# Side-chain chemistry at a nanobody interface with YdgT

The site on the transcription modulator YdgT, from the Tenebrionibacter/Tenebrionicola group, is mostly helical and mixes aliphatic and aromatic side chains with charges of both signs. A binder has to cover the nonpolar surface while leaving the charged groups beside it either solvated or paired. The binder here is a 124-residue nanobody (VHH).

Target sequence: MTVLDYLLKFRKVNTLESLEKLFDRLNYSLTNTNDIINMYRAADHRRAELVSGGRLFDPGQVPKSIWRYVQ

Starting nanobody: QVQLQQSGGGLVQAGGSLRLSCAASGRTSRIRAYGWFRQAPGKEREFVGGIRVVDGKTTYADSVRGRFTISRDDAKATVYLQMNSLKPEDTAVYYCATSRLFRDISDEDFYSIWGQGTQVTVSS

Computed backbone of the complex, before any changes:
Amino acid sequence: MTVLDYLLKFRKVNTLESLEKLFDRLNYSLTNTNDIINMYRAADHRRAELVSGGRLFDPGQVPKSIWRYVQ
Amino acid sequence: QVQLQQSGGGLVQAGGSLRLSCAASGRTSRIRAYGWFRQAPGKEREFVGGIRVVDGKTTYADSVRGRFTISRDDAKATVYLQMNSLKPEDTAVYYCATSRLFRDISDEDFYSIWGQGTQVTVSS
């Protein structure tokens, strides 16, 4: 699955708590390194959206200043 | 709640070697990368090298490539910086850091937890 495929899955939840539960489930089940990397990138992107009040960003468009607020 | 404990460092003659250690403790399952940075007196902190946890891929600054090697002991949540062929310009405080983000490993802005620093002094 691509980064965007995982991002669309993560966008179905709207809190950091629910995101991390979904992330943990995927991280436990995935075995392919490329899928894991794509999932990690998508999860980081969604974390950035959620700490920005739920604002959606296109892939590659998260302002750099936002990343310091991602826990 | 990750804490980093650095060890190693010290004085060495040019051409010598040192090995630095960085042991992570606490909730280490969230760590995506370890980075090594250094800061010489009067200079800005700079990236030295880093390692991705998912696949062990390493990245090095051009100034240390071929001389420094990063390794990780998965069982101990510990990374090492092996520094060979040391030069006086390698003299600096060396910092280990961790990132929770799968982002550019060389950018210090993506690292949230930092070790205490270890002095390395290379005499000519």
């Amino acid at each position: 699955m691509t980064v965007l495929d995982y991002l669309l899955k993560f966008r179905k939840v709207n809190t950091l708590e629910s995101l991390e539960k979904l992330f943990d489930r995927l991280n436990y089940s995935l075995t392919n390194t490329n899928d894991i990397i794509n999932m990690y990138r998508a999860a980081d992107h969604r974390r950035a959206e959620l700490v920005s009040g739920g604002r959606l960003f296109d892939p590659g468009q998260v302002p750099k200043s936002i990343w310091r607020y991602v826990q | 709640q990750v804490q980093l404990q650095q060890s190693g460092g010290g004085l060495v003659q040019a051409g010598g070697s040192l090995r630095l250690s960085c042991a992570a403790s606490g909730r280490t399952s969230r760590i995506r990368a370890y980075g090594w940075f250094r800061q010489a007196p009067g200079k800005e902190r700079e990236f030295v090298g880093g390692i991705r946890v998912v696949d062990g891929k390493t990245t090095y600054a051009d100034s240390v490539r071929g001389r420094f090697t990063i390794s990780r002991d998965d069982a101990k949540a510990t990374v090492y910086l092996q520094m060979n062929s040391l030069k006086p310009e390698d003299t600096a405080v060396y910092y280990c850091a961790t990132s929770r983000l799968f982002r550019d490993i060389s950018d210090e802005d993506f690292y949230s937890i930092w070790g205490q620093g270890t002095q390395v002094t290379v005499s000519s």

All structures and binding outcomes here are predictions from modelled interfaces, and none is measured. Residues are numbered sequentially along each chain, not by an antibody scheme. Each mutant is made from, and compared with, the current lead, which is the best design up to that point.

## F102W and F110S

The predicted result of F102W with F110S is a large loss of binding. In the current lead, Phe102 of CDR3 lies against the target's Ile37, Tyr40 and Arg41 and makes a backbone hydrogen bond to its Asp44. Phe110, also in CDR3, rests on target Trp67. The mutant has no reliable bound arrangement. Enlarging one ring could crowd the site and removing the other could cost nonpolar contact, but these effects cannot be separated.

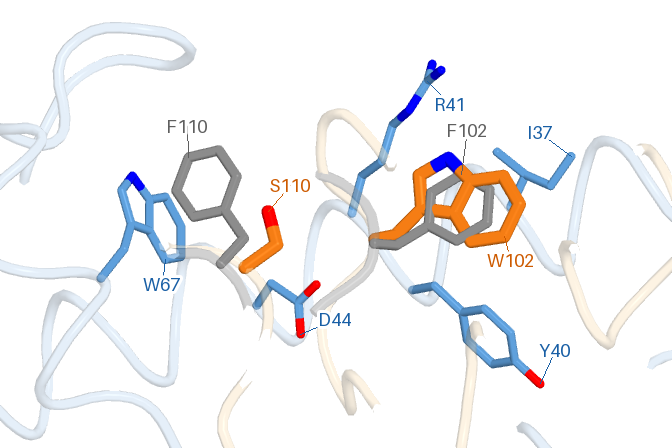
F102W and F110S, with old side chains in gray, new ones in orange, and target Ile37, Tyr40, Arg41, Asp44 and Trp67 in blue. Throughout, dashed lines are the polar contacts of just the one model drawn; a bond that most other predictions lack is treated as absent in the text.

## R100L and L101S

With R100L and L101S in CDR3, the nanobody is predicted to bind far less strongly. Arg100 normally hydrogen-bonds to the backbone of target Val70 and leans on target Gln71, while Leu101 touches the target's Asp44, Trp67 and Val70. Leucine cannot supply that side-chain hydrogen bond, and serine offers little nonpolar surface. Either may explain why the model cannot place this mutant with confidence.

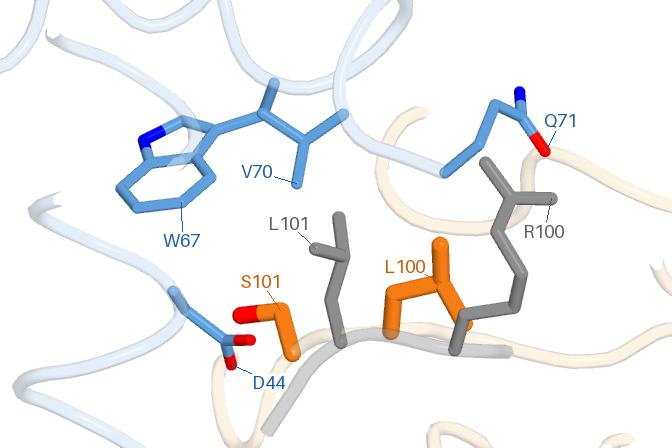
R100L and L101S beside target Asp44, Trp67, Val70 and Gln71.

## V54L, L101E and R103T

For V54L, L101E and R103T together, computed affinity worsens sharply. Val54 of CDR2 sits on the target's Ile36, Ile37 and Tyr40 in the current lead, and Leu101 and Arg103 of CDR3 both meet target Trp67. No dependable complex emerges for the mutant. A glutamate near target Asp44 could be repelled, though any of the three changes may contribute.

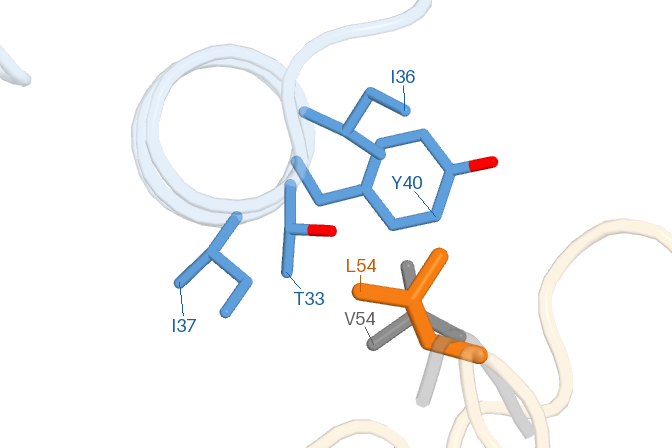
V54L beside target Thr33, Ile36, Ile37 and Tyr40.

## F110M

F110M is expected to weaken the complex. Met110 makes a backbone hydrogen bond to target Gln71 but gives up the ring's contact with target Trp67, which Leu101 also leaves. The binder's Asp109 shifts its salt bridge from target Lys64 to target Arg68. The ring at 110 may therefore help hold neighbouring CDR3 residues in position.

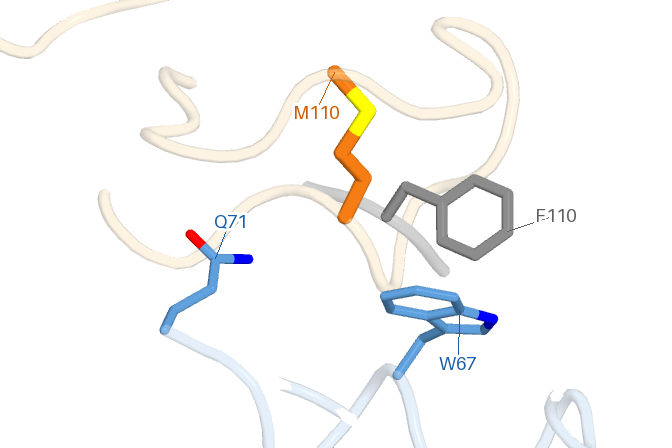
F110M with target Trp67 and Gln71.

## L101Y

Once L101Y is in the sequence, predicted affinity is much lower. Tyr101 touches target Val70 and hydrogen-bonds to its backbone, but lacks the leucine's contacts with target Asp44 and Trp67. A compact, branched side chain seems to fit among these residues better than a long, flat ring, even one that adds a hydrogen bond.

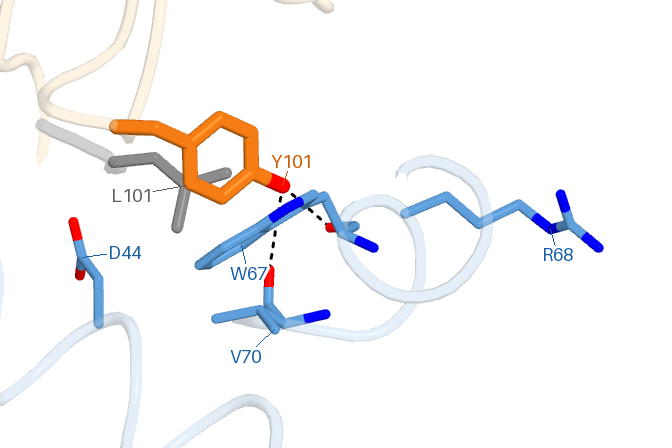
L101Y among target Asp44, Trp67, Arg68 and Val70.

## D109E and F110Y

Introducing D109E and F110Y increases predicted affinity, and both changes pass into the current lead. Glu109 keeps the aspartate's packing and salt bridge with target Lys64, and Tyr110 stays on target Trp67. The longer acid may reach the lysine more comfortably, or the hydroxyl may suit a partly exposed ring. The partners are the same, however, and neither change can be credited alone.

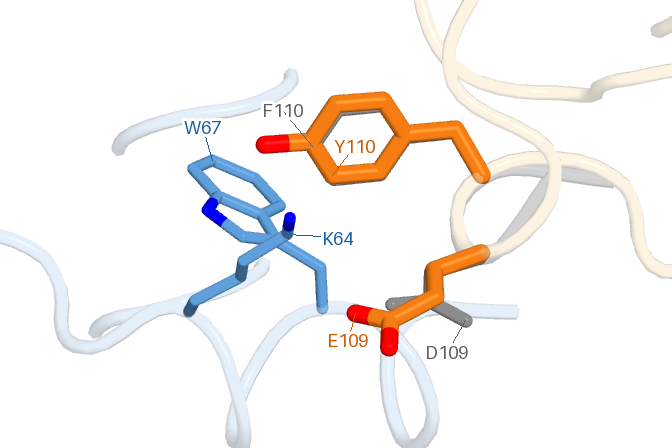
D109E and F110Y with target Lys64 and Trp67.

## F102Y, R103W and D107Q

The prediction for F102Y, R103W and D107Q is a large loss of binding. The model finds no trustworthy placement, so only the old contacts offer clues. Tyrosine adds a hydroxyl where Phe102 meets target Ile37, Tyr40 and Arg41. Tryptophan puts rigid bulk where Arg103 lies on target Trp67. Glutamine removes the charge that lets Asp107 of CDR3 pair with target Lys64. Each is a plausible cost.

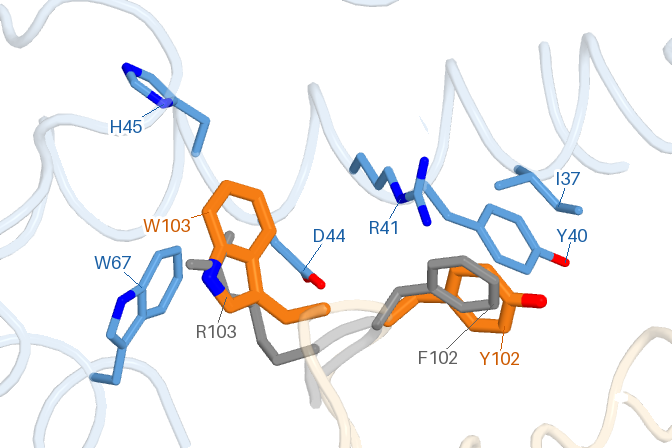
F102Y and R103W near target Ile37, Tyr40, Arg41, Asp44, His45 and Trp67.

## G56S, R100S and R103K

With G56S, R100S and R103K, the nanobody is predicted to bind more strongly, and all three join the current lead. Position 56 in CDR2 has no persistent target contact before or after. Ser100 gives up the arginine's hydrogen bond to target Val70 and only grazes target Asp44 and Gln71. Lys103 stays on target Trp67. These contacts do not explain the gain, but they suggest that the Arg100 hydrogen bond is dispensable.

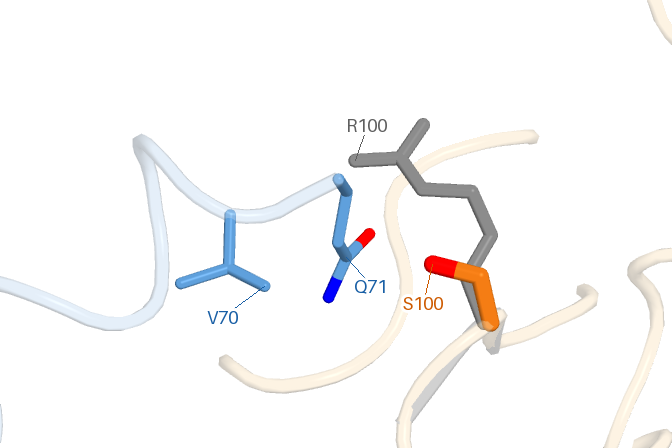
R100S beside target Val70 and Gln71.

## D55E

For D55E, computed affinity worsens greatly. Asp55 in CDR2 only brushes target Thr33, and Glu55 only brushes target Ile37. The charge is the same, and such faint contacts do not account for the loss. The short aspartate may support the shape of the loop in a way that a longer side chain cannot.

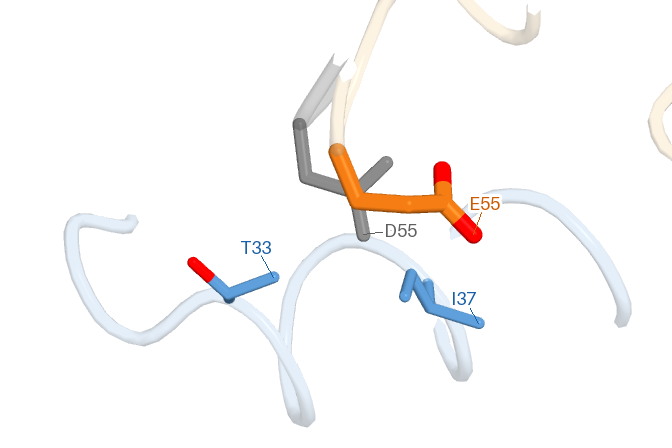
D55E near target Thr33 and Ile37.

## S100G and Y110F

S100G with Y110F is expected to weaken the complex. Both new residues make backbone hydrogen bonds to target Gln71, and Phe110 remains on target Trp67, so the contacts show no obvious defect. Glycine may make CDR3 more flexible and costlier to order, or the tyrosine hydroxyl may matter. This pair does not distinguish the two.

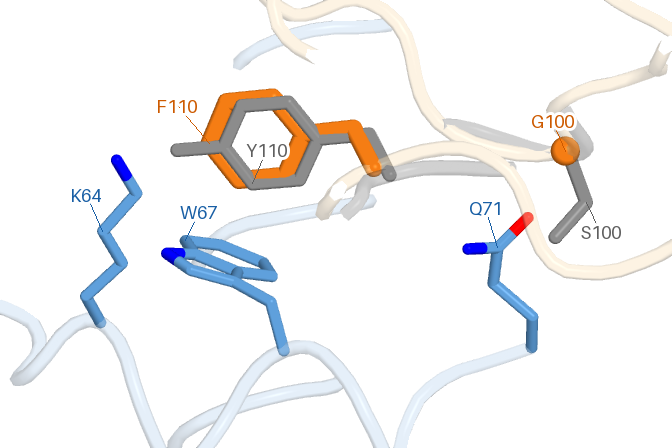
S100G and Y110F with target Lys64, Trp67 and Gln71.

## R32L

Once R32L is in CDR1, predicted affinity is lower. Leucine keeps the contact with target Tyr40 and removes a positive charge near target Arg47, which might seem helpful. Elsewhere, the binder's Arg30 pairs with target Asp24, and Leu101 and Lys103 settle against target Asp44, but Glu109 loses its salt bridge to target Lys64. This wider rearrangement may outweigh any relief from repulsion.

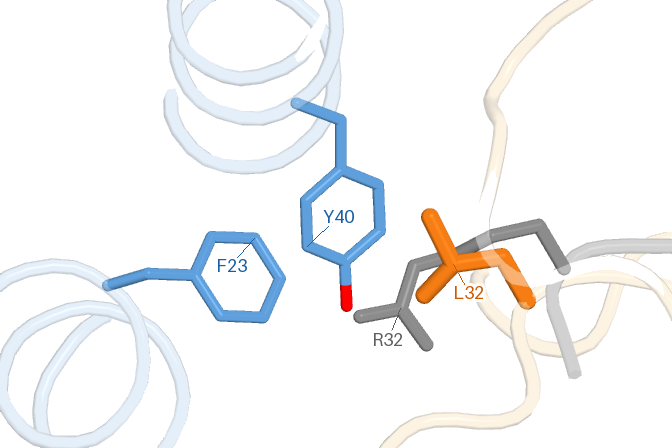
R32L beside target Phe23 and Tyr40.

## F102M

Introducing F102M increases predicted affinity, and this mutant becomes the current lead. Met102 retains the packing against target Ile37, Tyr40 and Arg41 and the backbone hydrogen bond to target Asp44. Leu101 also regains contact with that aspartate. Methionine is hydrophobic but more flexible than phenylalanine, so it may follow the helix surface more closely and let its neighbour settle.

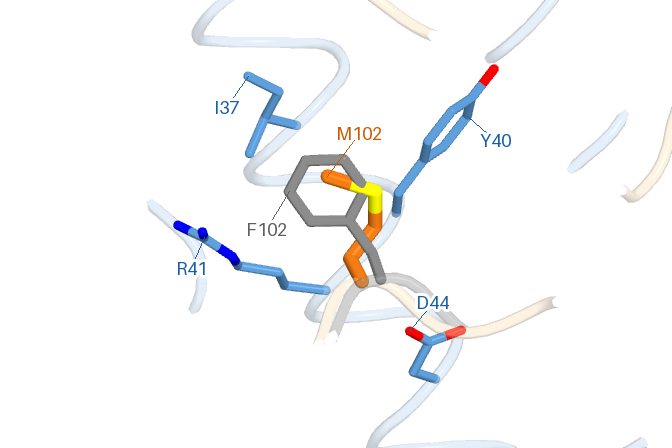
F102M against target Ile37, Tyr40, Arg41 and Asp44.

## V54W

The predicted result of V54W is a large loss of binding. Valine covers target Ile36 and Ile37, whereas tryptophan lies across target Thr33 and Ile37. Met102 loses its own contact with target Ile37, the binder's Arg52 moves away from target Arg41, and Arg30 comes against target Arg47. The indole appears too large for this patch and probably displaces nearby packing.

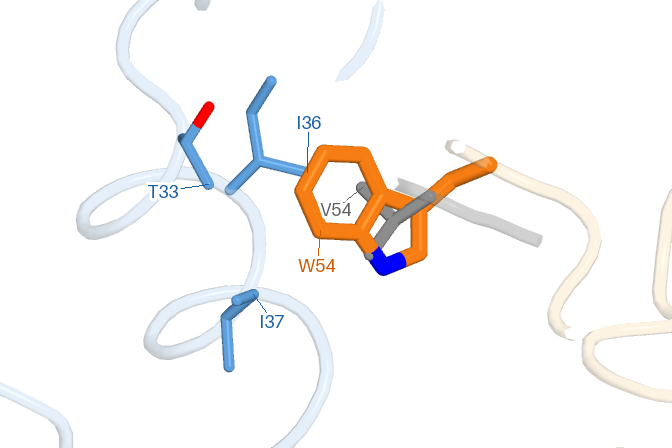
V54W with target Thr33, Ile36 and Ile37.

## R30N and M102Y

With R30N and M102Y, the nanobody is predicted to bind far less strongly. Asn30 in CDR1 removes a positive charge near target Arg47 and finds no lasting partner. Tyr102 keeps the methionine's contacts with target Ile37, Tyr40, Arg41 and Asp44, so the loss is not evident from the contacts. Every mutant with tyrosine or tryptophan at 102 fares badly, which hints at a size limit, but each also carries other changes.

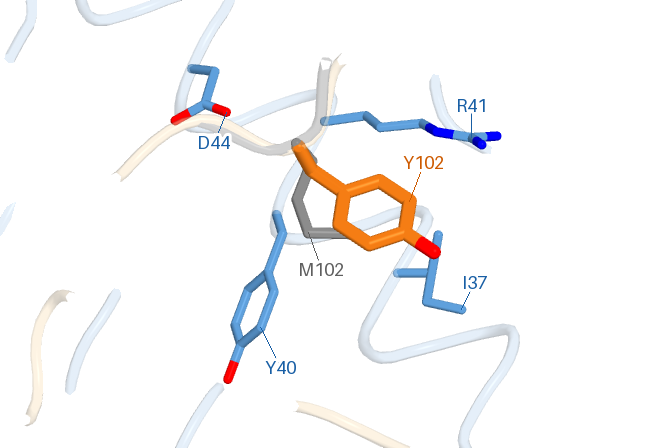
M102Y against target Ile37, Tyr40, Arg41 and Asp44.

## D55L

For D55L, computed affinity worsens steeply. Leu55 rests against target Thr33, which the aspartate hardly reaches. Meanwhile Val54 trades target Ile36 for target Tyr40, and Arg52 draws away from target Arg41. The added contact seems to come at the price of a shifted CDR2.

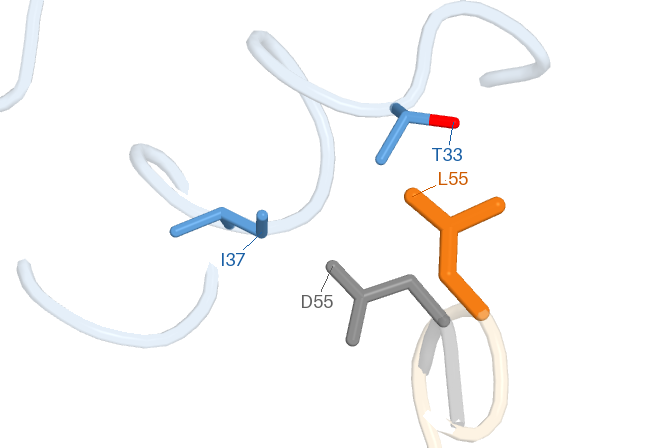
D55L near target Thr33 and Ile37.

## K103F

K103F is expected to weaken the complex severely. Phe103 still meets target Trp67, and the binder's Leu101, Tyr110 and Ser112 all gain contacts with target Gln71, so lost packing is not the explanation. Lysine, like the earlier arginine, combines a flexible hydrocarbon stem with a positive tip. That may suit a spot near both the target's Trp67 and its acidic Asp44 better than a neutral ring does.

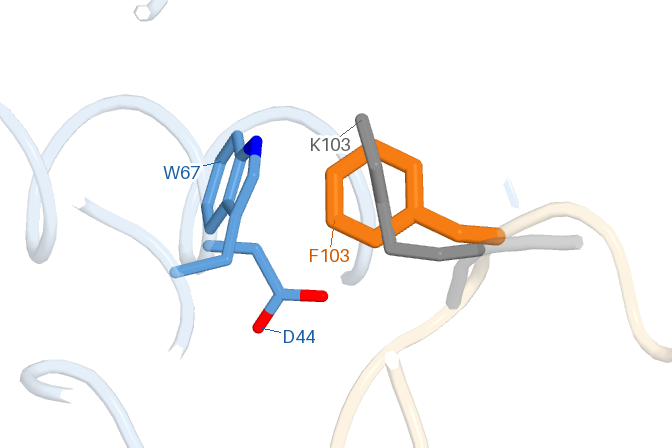
K103F with target Asp44 and Trp67.

## D55R

Once D55R is in the sequence, predicted affinity is much lower. Arg55 lies against target Thr33 and brings the same shifts as leucine: Val54 moves from target Ile36 to target Tyr40, and Arg52 leaves target Arg41. Acidic, nonpolar and basic replacements all fare badly, which points to the size and geometry of aspartate more than to charge alone.

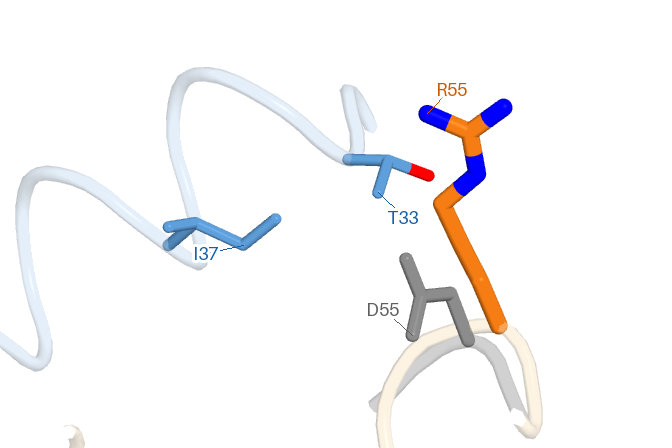
D55R near target Thr33 and Ile37.

## S100D and Y110W

Introducing S100D and Y110W decreases predicted affinity. Trp110 stays on target Trp67 and adds a backbone hydrogen bond to target Gln71. Asp100, Leu101 and Ser112 also gather on that glutamine, and Asp55 closes on target Thr33. However, Asp107 loses its salt bridge to target Lys64. The new contacts may not repay that loss, and either change could be responsible.

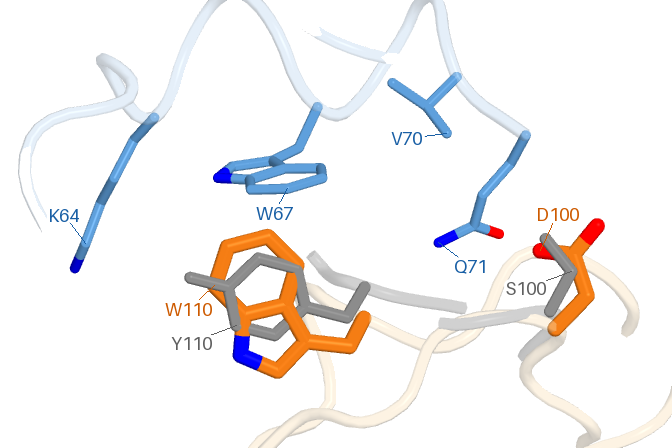
S100D and Y110W with target Lys64, Trp67, Val70 and Gln71.

## Y110L

The prediction for Y110L is a loss of binding. Leu110 still touches target Trp67, but Met102 slips off target Ile37. As with methionine at 110, replacing the ring disturbs packing elsewhere in CDR3, which suggests that a flat aromatic face here helps seat the whole loop.

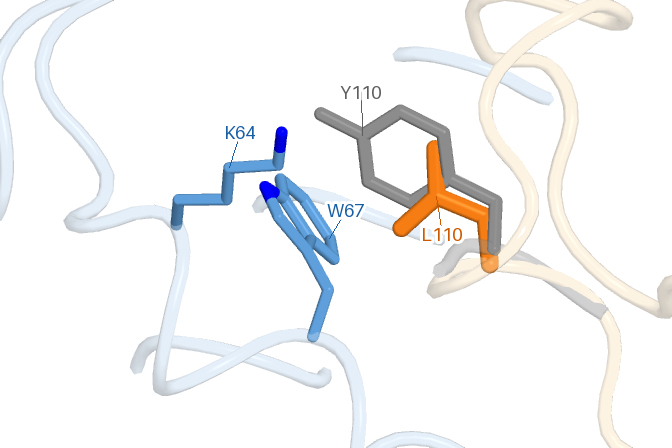
Y110L beside target Lys64 and Trp67.

## The design with G56S, R100S, F102M, R103K, D109E and F110Y

The best design overall is the lead established by F102M. It carries these six changes, has a confidently modelled interface, and is predicted to bind far more strongly than the starting nanobody.

Final sequence: QVQLQQSGGGLVQAGGSLRLSCAASGRTSRIRAYGWFRQAPGKEREFVGGIRVVDSKTTYADSVRGRFTISRDDAKATVYLQMNSLKPEDTAVYYCATSSLMKDISDEEYYSIWGQGTQVTVSS

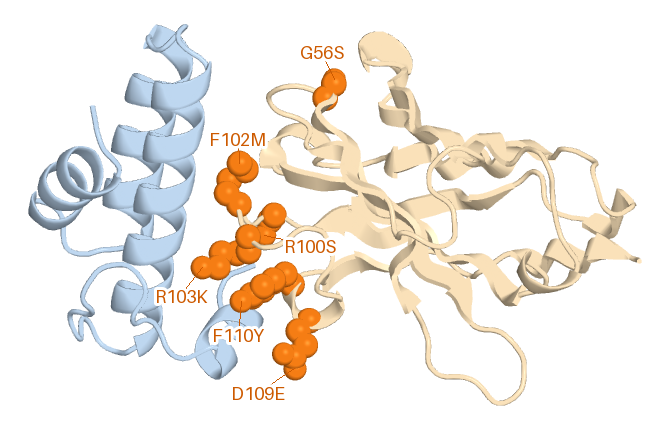
The whole final complex, with the target in pale blue, the binder in pale orange, and side chains that differ from the start as orange spheres.

## What YdgT wants from a binder

The predictions favor an interface carried mainly by CDR3, with hydrophobic side chains of moderate size at its centre. Methionine at 102 covers target Ile37, Tyr40 and Arg41 while its backbone bonds to target Asp44. Leucine at 101 spans target Asp44, Trp67 and Val70. Target Trp67 is best served by a flexible, positive residue at 103 and a six-membered aromatic ring at 110, lysine and tyrosine in the best design. Acids at 107 and 109 pair with target Lys64, and serine suffices at 100.

In CDR2, the predictions favor a small valine at 54 against target Ile36 and Ile37, with aspartate kept at 55 despite its faint contact. In CDR1, they prefer arginine to leucine at 32, on target Tyr40, even with target Arg47 nearby.

They argue against aromatic bulk at 54, 101 and 103, against losing the ring at 110, and more tentatively against tyrosine or tryptophan at 102. New contacts with target Thr33 or Gln71 are a poor goal in themselves, since they repeatedly accompany weaker predicted binding.